# Side-chain swaps in a minibinder against a ribonuclease H-like protein

The target was the 14.7 kDa ribonuclease H-like protein from Bacteria candidate phyla, possibly one domain of it.

Target sequence: MLLLYTDGGSRGNPGPAAIGAVLYSETQQLLDFAAEYKGVLTNNQAEYLGLLAGLDLAKKHANESLTVYMDSELVVKQMKGEYKVKHPDIIPLKAKVDSILVNFSQVNFVHIERAKNKFADKLVNIALDSAANA

Starting binder: DEEEEEEEEELKEFFRFVKKLLKKILKELKAGIKYDEAEFKEAAREILRKALAKGMEEEAVEVARLSVKILREMRAQ

Co-folded model of the target and the binder:
Amino acid sequence: MLLLYTDGGSRGNPGPAAIGAVLYSETQQLLDFAAEYKGVLTNNQAEYLGLLAGLDLAKKHANESLTVYMDSELVVKQMKGEYKVKHPDIIPLKAKVDSILVNFSQVNFVHIERAKNKFADKLVNIALDSAANA
Amino acid sequence: DEEEEEEEEELKEFFRFVKKLLKKILKELKAGIKYDEAEFKEAAREILRKALAKGMEEEAVEVARLSVKILREMRAQ
């Protein structure tokens, strides 16, 4: 089982946006991380791109089970099928997420408080700051 | 308890050395020295893994910050 923490955020909605992702083993050993500026996006677009970036890290460990932790309750509910995705900007992102999820034996989505997603949130801010100073 | 304090001091000194090394790598990249991206990413993961495993959050953030800068510089070349 893999543990994946993802976050995405923007400074403004829309605004400069970035993603952060942290992949751990079942014993909570770090396996990989990502932090990347993504351009001008809405908060929800950034959250989905963060999930995509995290899944890209995790797919190198194909045929494992995966638990994904996010602080976006909306995205978690959409991924669990509790809320339908209707926004035209999000529909293609969700489709891309779904296409990657088939690489895992089981995927569970868990909503967590922002304080428990602290390092992924820091990676988002690191990526935003790095792009601003470039 | 005394052993725990000594380990903490050694870890802080290790991460201060790592920070200086990462800053040196960044300066060398800007001066045109080449680094293997895959080797750097693996080293960064190991260092970050150590910081996170020891609960050294400030050091983990700083390693991540410098690593992101270095990777961005490598890709700009």

Every structure and outcome here was computed, and none was measured in an assay.

## Round 1: Arg45→Asn and Leu52→Tyr

In the binder's second helix, Arg45 formed a salt bridge with target Asp32 and lay against Phe33, close to the target's like-charged Lys60. Binder Leu52 touched target Leu30. Together, the swaps loosened the predicted hold.

Asn45 hydrogen-bonded to Asp32, and Tyr52 to target Tyr24. Binder Lys41 took over the salt bridge, but binder Leu48 left target Phe119. The new polar contacts may not have repaid the lost hydrophobic packing. The starting design remained the baseline.

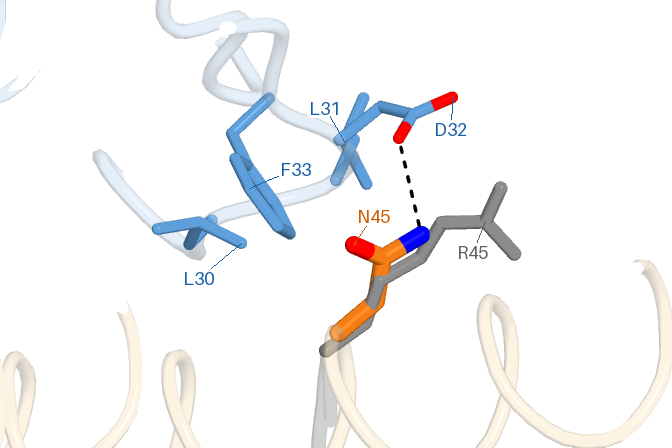
Arg45→Asn beside target Leu30, Asp32 and Phe33, with the old side chain gray, the new one orange and target residues blue. Here and below, any dashes link polar atoms that lie close in one sampled model; the text counts only contacts that most of the models share.

## Round 2: Arg65→Tyr and Val68→Ile

Both original residues, in the binder's third helix, rested on target Ile126. Carrying these swaps, the binder was predicted to interact far more weakly than the baseline.

The variant could not be placed reliably on the target. Added bulk may have crowded the target helix, but neither swap was tested alone.

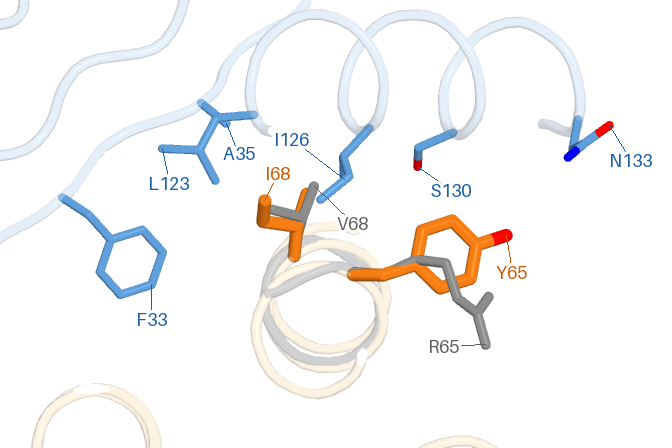
Val68→Ile and Arg65→Tyr near target Ala35, Leu123, Ile126 and Ser130.

## Round 3: Ser67→Glu and Ala76→Leu

In the third helix, Ser67 grazed target Phe33, while Ala76 had no lasting contact. The predicted effect on binding was positive.

Glu67 still only grazed Phe33, and Leu76 made no consistent contact, although binder Val68 now reached target Ala35. Glutamate favors helices more than serine does, so the benefit may have been indirect. Both swaps entered the baseline.

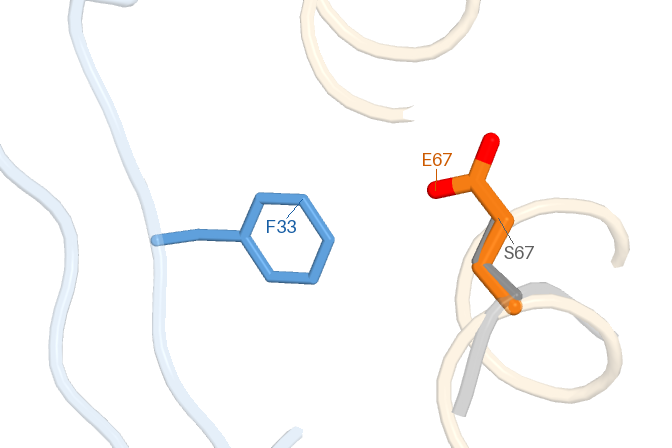
Ser67→Glu beside target Phe33.

## Round 4: Arg45→Asn and Arg72→Ala

Binder Arg45 paired with target Asp32 and touched Phe33, while Arg72, late in the third helix, lay against target Ala131. With both replaced, the modelled hold became much looser.

Asn45 only skimmed the target, Ala72 lost contact, and binder Val68 left Ala35. Lys41 again picked up Asp32, but shortening side chains at separate ends of the interface probably removed too much support. The baseline stood.

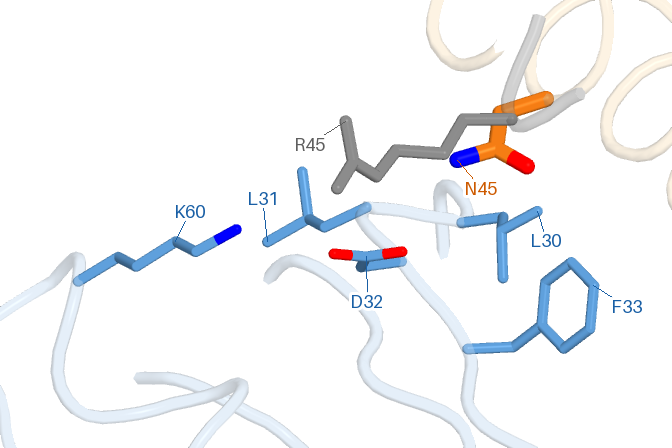
Arg45→Asn near target Asp32, Phe33 and Lys60.

## Round 5: Arg45→Leu and Leu48→Arg

Binder Arg45 contacted target Asp32 and Phe33, and Leu48, a helical turn away, nestled among target Leu30, Phe33 and Phe119. This variant's computed interaction was far weaker than the baseline's.

No dependable binding arrangement emerged. Burying a charge in that hydrophobic patch was a plausible cause, though the swap at 45 may have contributed.

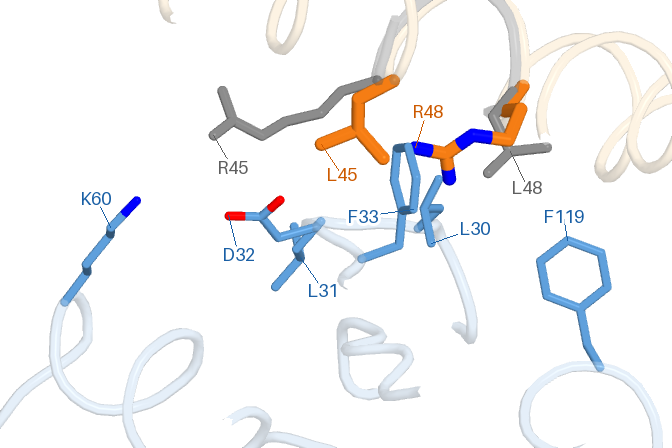
Leu48→Arg and Arg45→Leu, laid onto the earlier design's pose, near target Leu30, Asp32, Phe33 and Phe119.

## Round 6: Leu48→Val and Leu52→Ile

Both binder leucines touched target Leu30 and Phe119, and Leu48 also met Phe33. The expected effect on binding was strongly negative.

The binder's position became uncertain. Valine and isoleucine are hydrophobic, but they branch close to the backbone and suit helices less well than leucine. Shape probably mattered as well as hydrophobicity, and the leucines stayed.

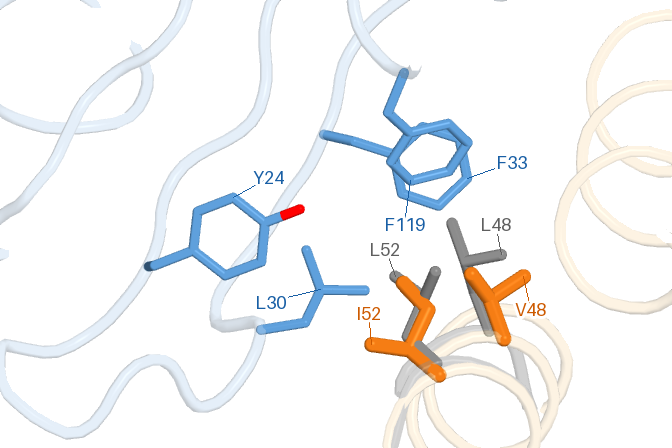
Leu48→Val and Leu52→Ile near target Tyr24, Leu30, Phe33 and Phe119.

## Round 7: Glu67→Val and Lys69→His

Binder Glu67 and Lys69 only brushed target Phe33 and Ser130, respectively. After the swaps, the predicted hold was neither clearly tighter nor looser.

Val67 settled against Phe33 and His69 remained peripheral, while binder Leu48 lost Leu30 and Phe119. The gain and losses may have cancelled, and the baseline was unchanged.

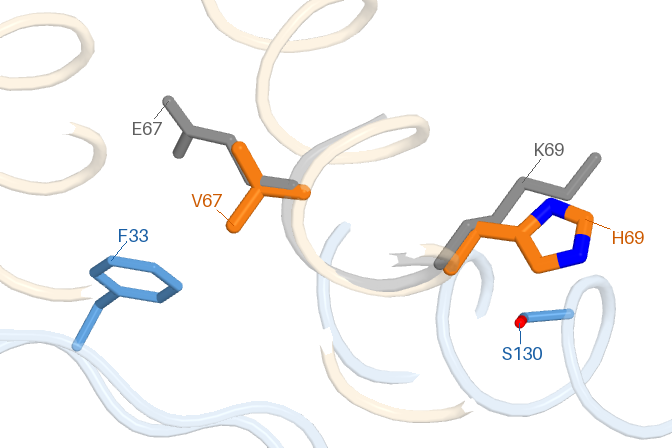
Glu67→Val and Lys69→His beside target Phe33 and Ser130.

## Round 8: Val61→Asp and Arg72→Asn

Along the third helix, Val61 leaned on target Lys122 and Arg72 on target Ala131. Carrying the pair, the binder had a much weaker predicted interaction than the baseline.

No convincing complex formed. Aspartate beside lysine might look attractive, but valine's contact was nonpolar, and a short charged group could be costly to bury. Shortening Arg72 was another possible cause. Neither swap was kept.

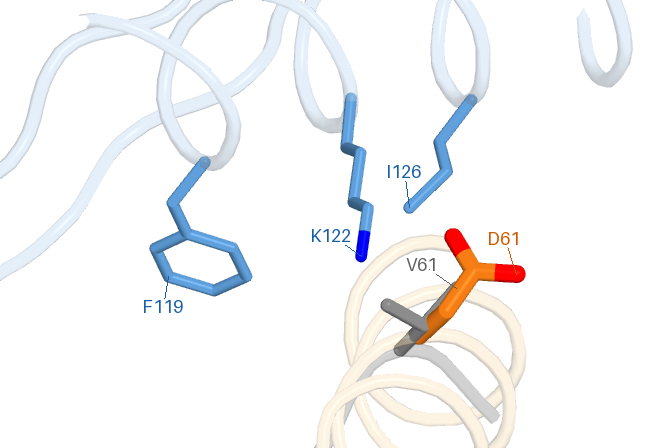
Val61→Asp near target Phe119, Lys122 and Ile126.

## Round 9: Leu48→Val and Arg72→Glu

Binder Leu48 sat among target Leu30, Phe33 and Phe119, while Arg72 reached Ala131. The computed effect on binding was sharply negative.

The model gave no trustworthy placement. Valine may have underfilled the hydrophobic patch, as suspected in round 6, but the charge reversal at 72 prevented a clean attribution. The baseline stood.

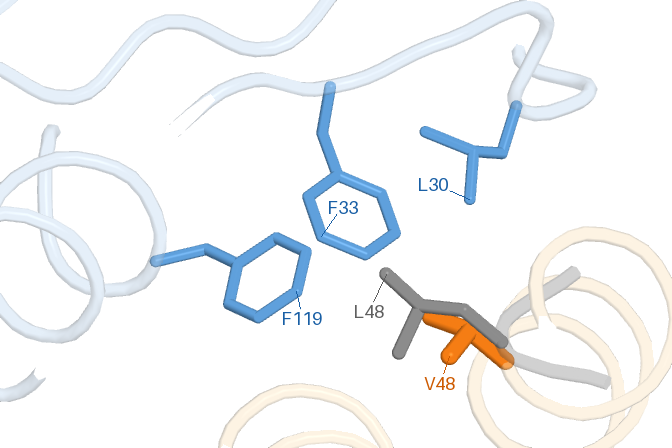
Leu48→Val among target Leu30, Phe33 and Phe119.

## Round 10: Arg45→Asn and Arg65→Trp

These binder arginines contacted different regions, Arg45 the target strand at Asp32 and Phe33, and Arg65 the target helix at Ile126. Replacing them greatly loosened the predicted hold.

The binder had no well-defined position. Together with round 2, this suggested that a large ring fitted poorly at 65, although Asn45 had also appeared only in weaker variants. Both swaps were dropped.

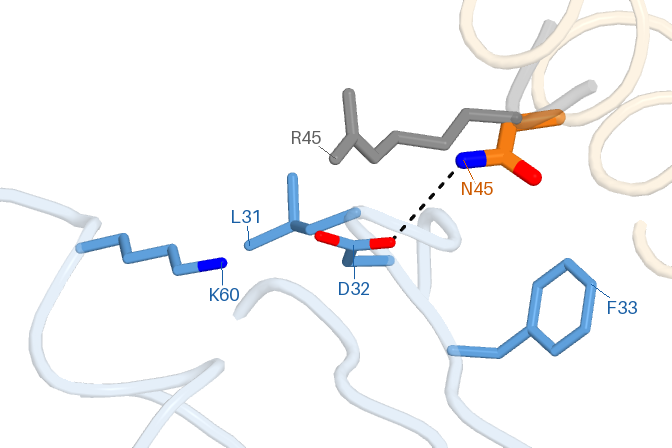
Arg45→Asn beside target Leu31, Asp32, Phe33 and Lys60.

## Round 11: Leu48→Tyr and Arg72→His

Binder Leu48 occupied the target's Leu30, Phe33 and Phe119 patch, and Arg72 touched Ala131. The variant's expected interaction fell far below the baseline's.

Its placement was unreliable. Tyrosine may have been too large for a site that seemed to suit leucine closely, or histidine too short to replace Arg72. The baseline remained.

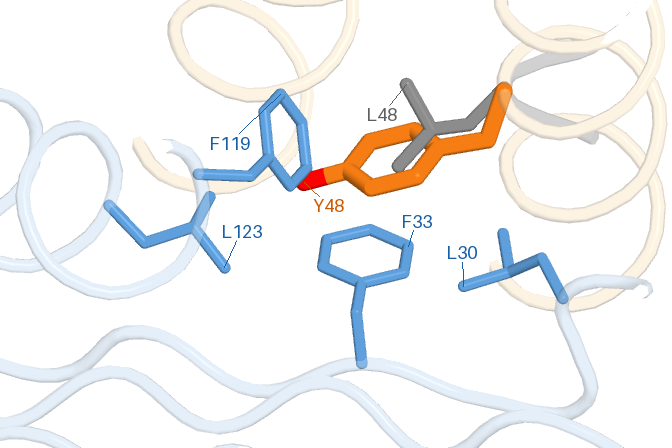
Leu48→Tyr, laid onto the earlier design's pose, among target Leu30, Phe33, Phe119 and Leu123.

## Round 12: Ala44→Leu and Glu57→Leu

Ala44, in the second helix, lay against target Phe33, while Glu57, early in the third, grazed target Lys118. The predicted effect on binding was heavily negative.

Leu57 reached Lys118 and Phe119, but Leu44 made no stable contact. Binder Ala64 and Glu67 gained packing, while Leu48, Val68 and Arg72 lost Phe119, Ala35 and Ala131, respectively. Extra bulk at 44 may have shifted the whole binder. The pair was discarded.

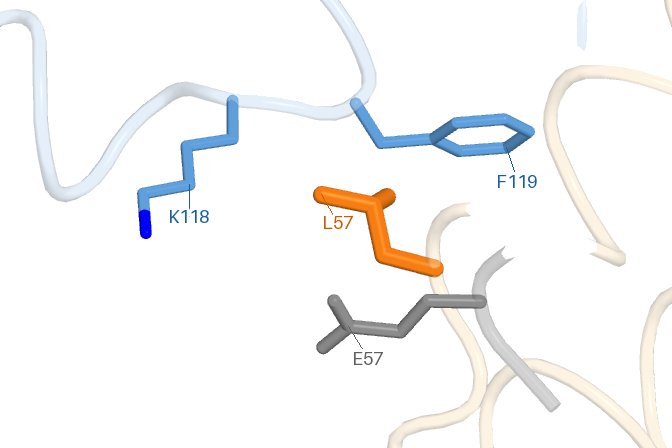
Glu57→Leu beside target Lys118 and Phe119.

## Round 13: Leu52→Tyr and Glu67→Phe

Binder Leu52 contacted target Leu30 and Phe119, and Glu67 lay at the edge of Phe33. With these aromatic replacements, the modelled hold was much looser.

No reliable arrangement was found. Either ring may have crowded the interface, and Tyr52 had already accompanied a decline in round 1. The baseline stood.

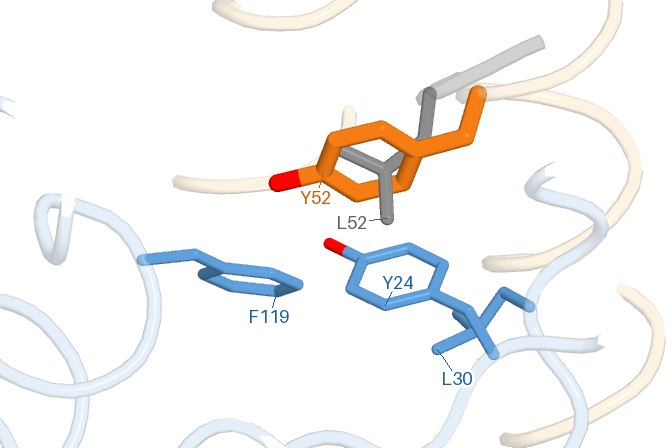
Leu52→Tyr near target Tyr24, Leu30 and Phe119.

## Round 14: Ala60→Gly and Glu67→Ile

In the third helix, Ala60 lightly touched target Phe119, as Glu67 did Phe33. Carrying both swaps, the binder was computed to interact far more weakly than the baseline.

The complex was too uncertain to read contacts from. Glycine's flexibility may have destabilized the helix, but this round could not separate the swaps, and the pair was set aside.

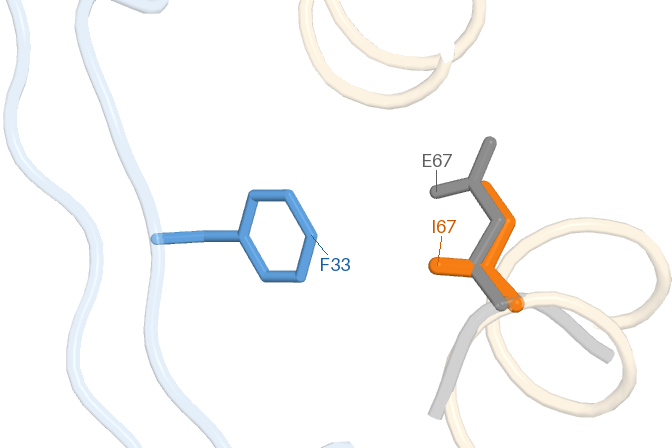
Glu67→Ile beside target Phe33.

## Round 15: Arg49→Ser and Ala60→Thr

Arg49, in the second helix, touched target Gln29 and Leu30 and hydrogen-bonded to the Leu30 backbone. Binder Ala60 skimmed target Phe119. The expected effect on binding was markedly negative.

Thr60 and binder Ala64 now met Phe119. Ser49 still touched Leu30 but lacked the hydrogen bond, and binder Arg45 lost its salt bridge to Asp32. Weaker anchoring along this target segment may have outweighed the added packing. The baseline was retained.

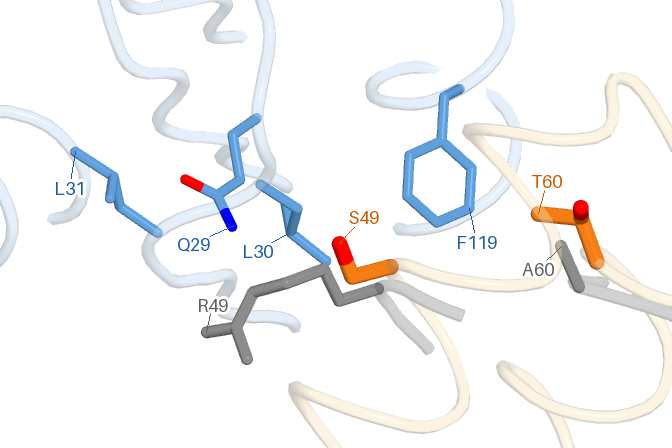
Arg49→Ser and Ala60→Thr near target Gln29, Leu30, Leu31 and Phe119.

## Round 16: Glu67→Ile and Lys69→Ala

Binder Glu67 and Lys69 made only glancing contact with target Phe33 and Ser130, respectively. These swaps tightened the predicted hold.

Ile67 rested against Phe33 and Ala69 stayed marginal, while binder Val68 lost Ala35. A nonpolar side chain probably suited the aromatic ring, and alanine may have steadied the helix. Isoleucine's presence here also pointed to Gly60 as the likelier problem in round 14. Both swaps joined the baseline.

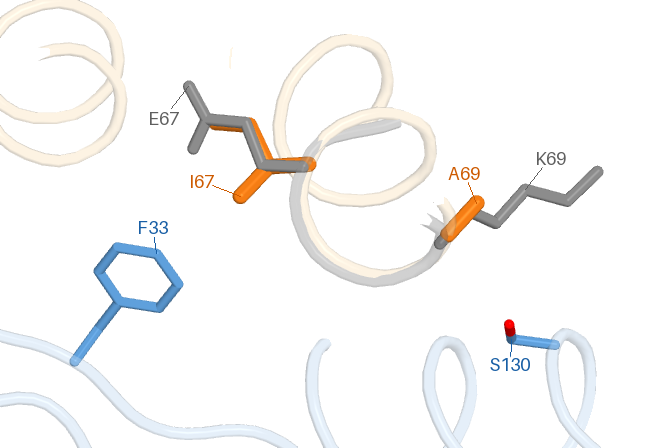
Glu67→Ile and Lys69→Ala beside target Phe33 and Ser130.

## Round 17: Arg45→Val and Glu57→Phe

Binder Arg45 bridged to target Asp32 and touched Phe33, but sat near the target's positive Lys60. Binder Glu57 had no persistent contact. The variant's predicted interaction was stronger than the baseline's.

Val45 contacted Leu30 and Phe33, and Phe57 spread across target Lys118, Phe119 and Lys122. Binder Lys41 took over Asp32, touched Phe33 and hydrogen-bonded to its backbone. Because Lys41 had also stepped in for weaker Asn45 variants, the gain more likely came from added nonpolar packing at one or both positions. This variant became the baseline.

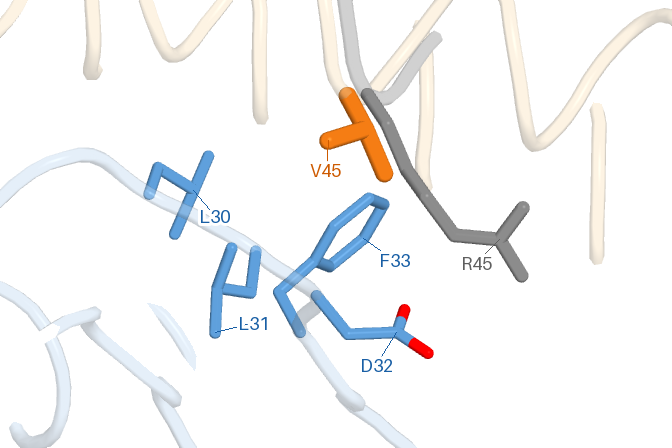
Arg45→Val beside target Leu30, Leu31, Asp32 and Phe33.

## Round 18: Arg49→Lys and Arg65→Ile

Binder Arg49 touched target Leu30 and hydrogen-bonded to its backbone, while Arg65 just brushed target Ile126. The computed effect on binding was about neutral.

Lys49 kept the packing without the hydrogen bond, which suggested that the bond was not indispensable. Ile65 met Ile126, but binder Val61 left Phe119. These changes may have balanced, and the baseline stayed.

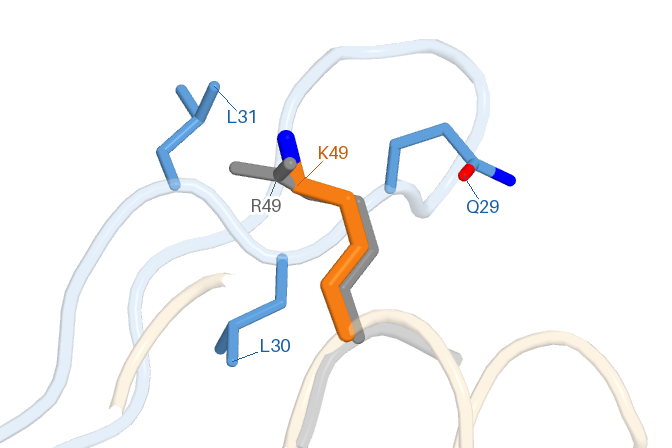
Arg49→Lys near target Gln29, Leu30 and Leu31.

## The resulting design and the target's preferences

The best design came from round 17 and carried Arg45→Val, Glu57→Phe, Ser67→Ile, Lys69→Ala and Ala76→Leu. It had a confidently modelled interface and was predicted to bind far better than the start.

Final binder: DEEEEEEEEELKEFFRFVKKLLKKILKELKAGIKYDEAEFKEAAVEILRKALAKGMFEEAVEVARLIVAILREMRLQ

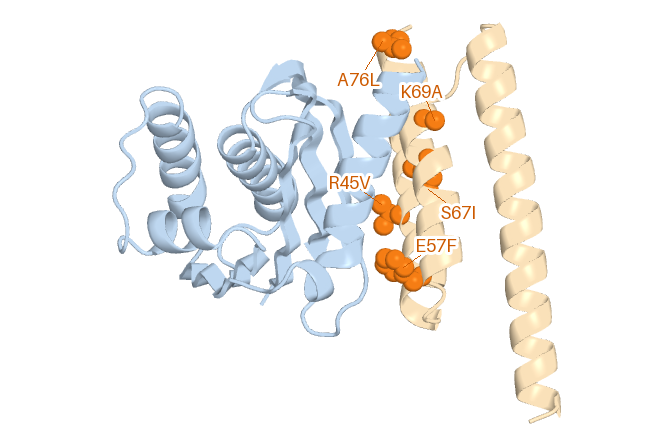
The whole final complex, with the target pale blue, the binder pale orange and side chains that differ from the start as orange spheres.

The predictions favored nonpolar coverage of the target's two phenylalanines. Binder Ala44, Val45, Leu48, Ile67 and Leu71 gathered around Phe33, while Leu52, Phe57, Val61 and Ala64 covered Phe119. Phe57 also reached target Lys118 and Lys122, and Val68 met Ala35 and Ile126.

At the edges, the predictions favored long, positively charged side chains. Binder Lys41 paired with target Asp32, arginine or lysine at 49 lay along Leu30, and Arg72 reached Ser130 and Ala131.

Since swaps always came in pairs, the cautions remained inferences. The predictions favored keeping Leu48, Leu52 and Arg72, and avoiding bulk at 44, asparagine at 45, serine at 49, glycine or threonine at 60, charge at 48 or 61, and large rings at 48, 52, 65 or 67.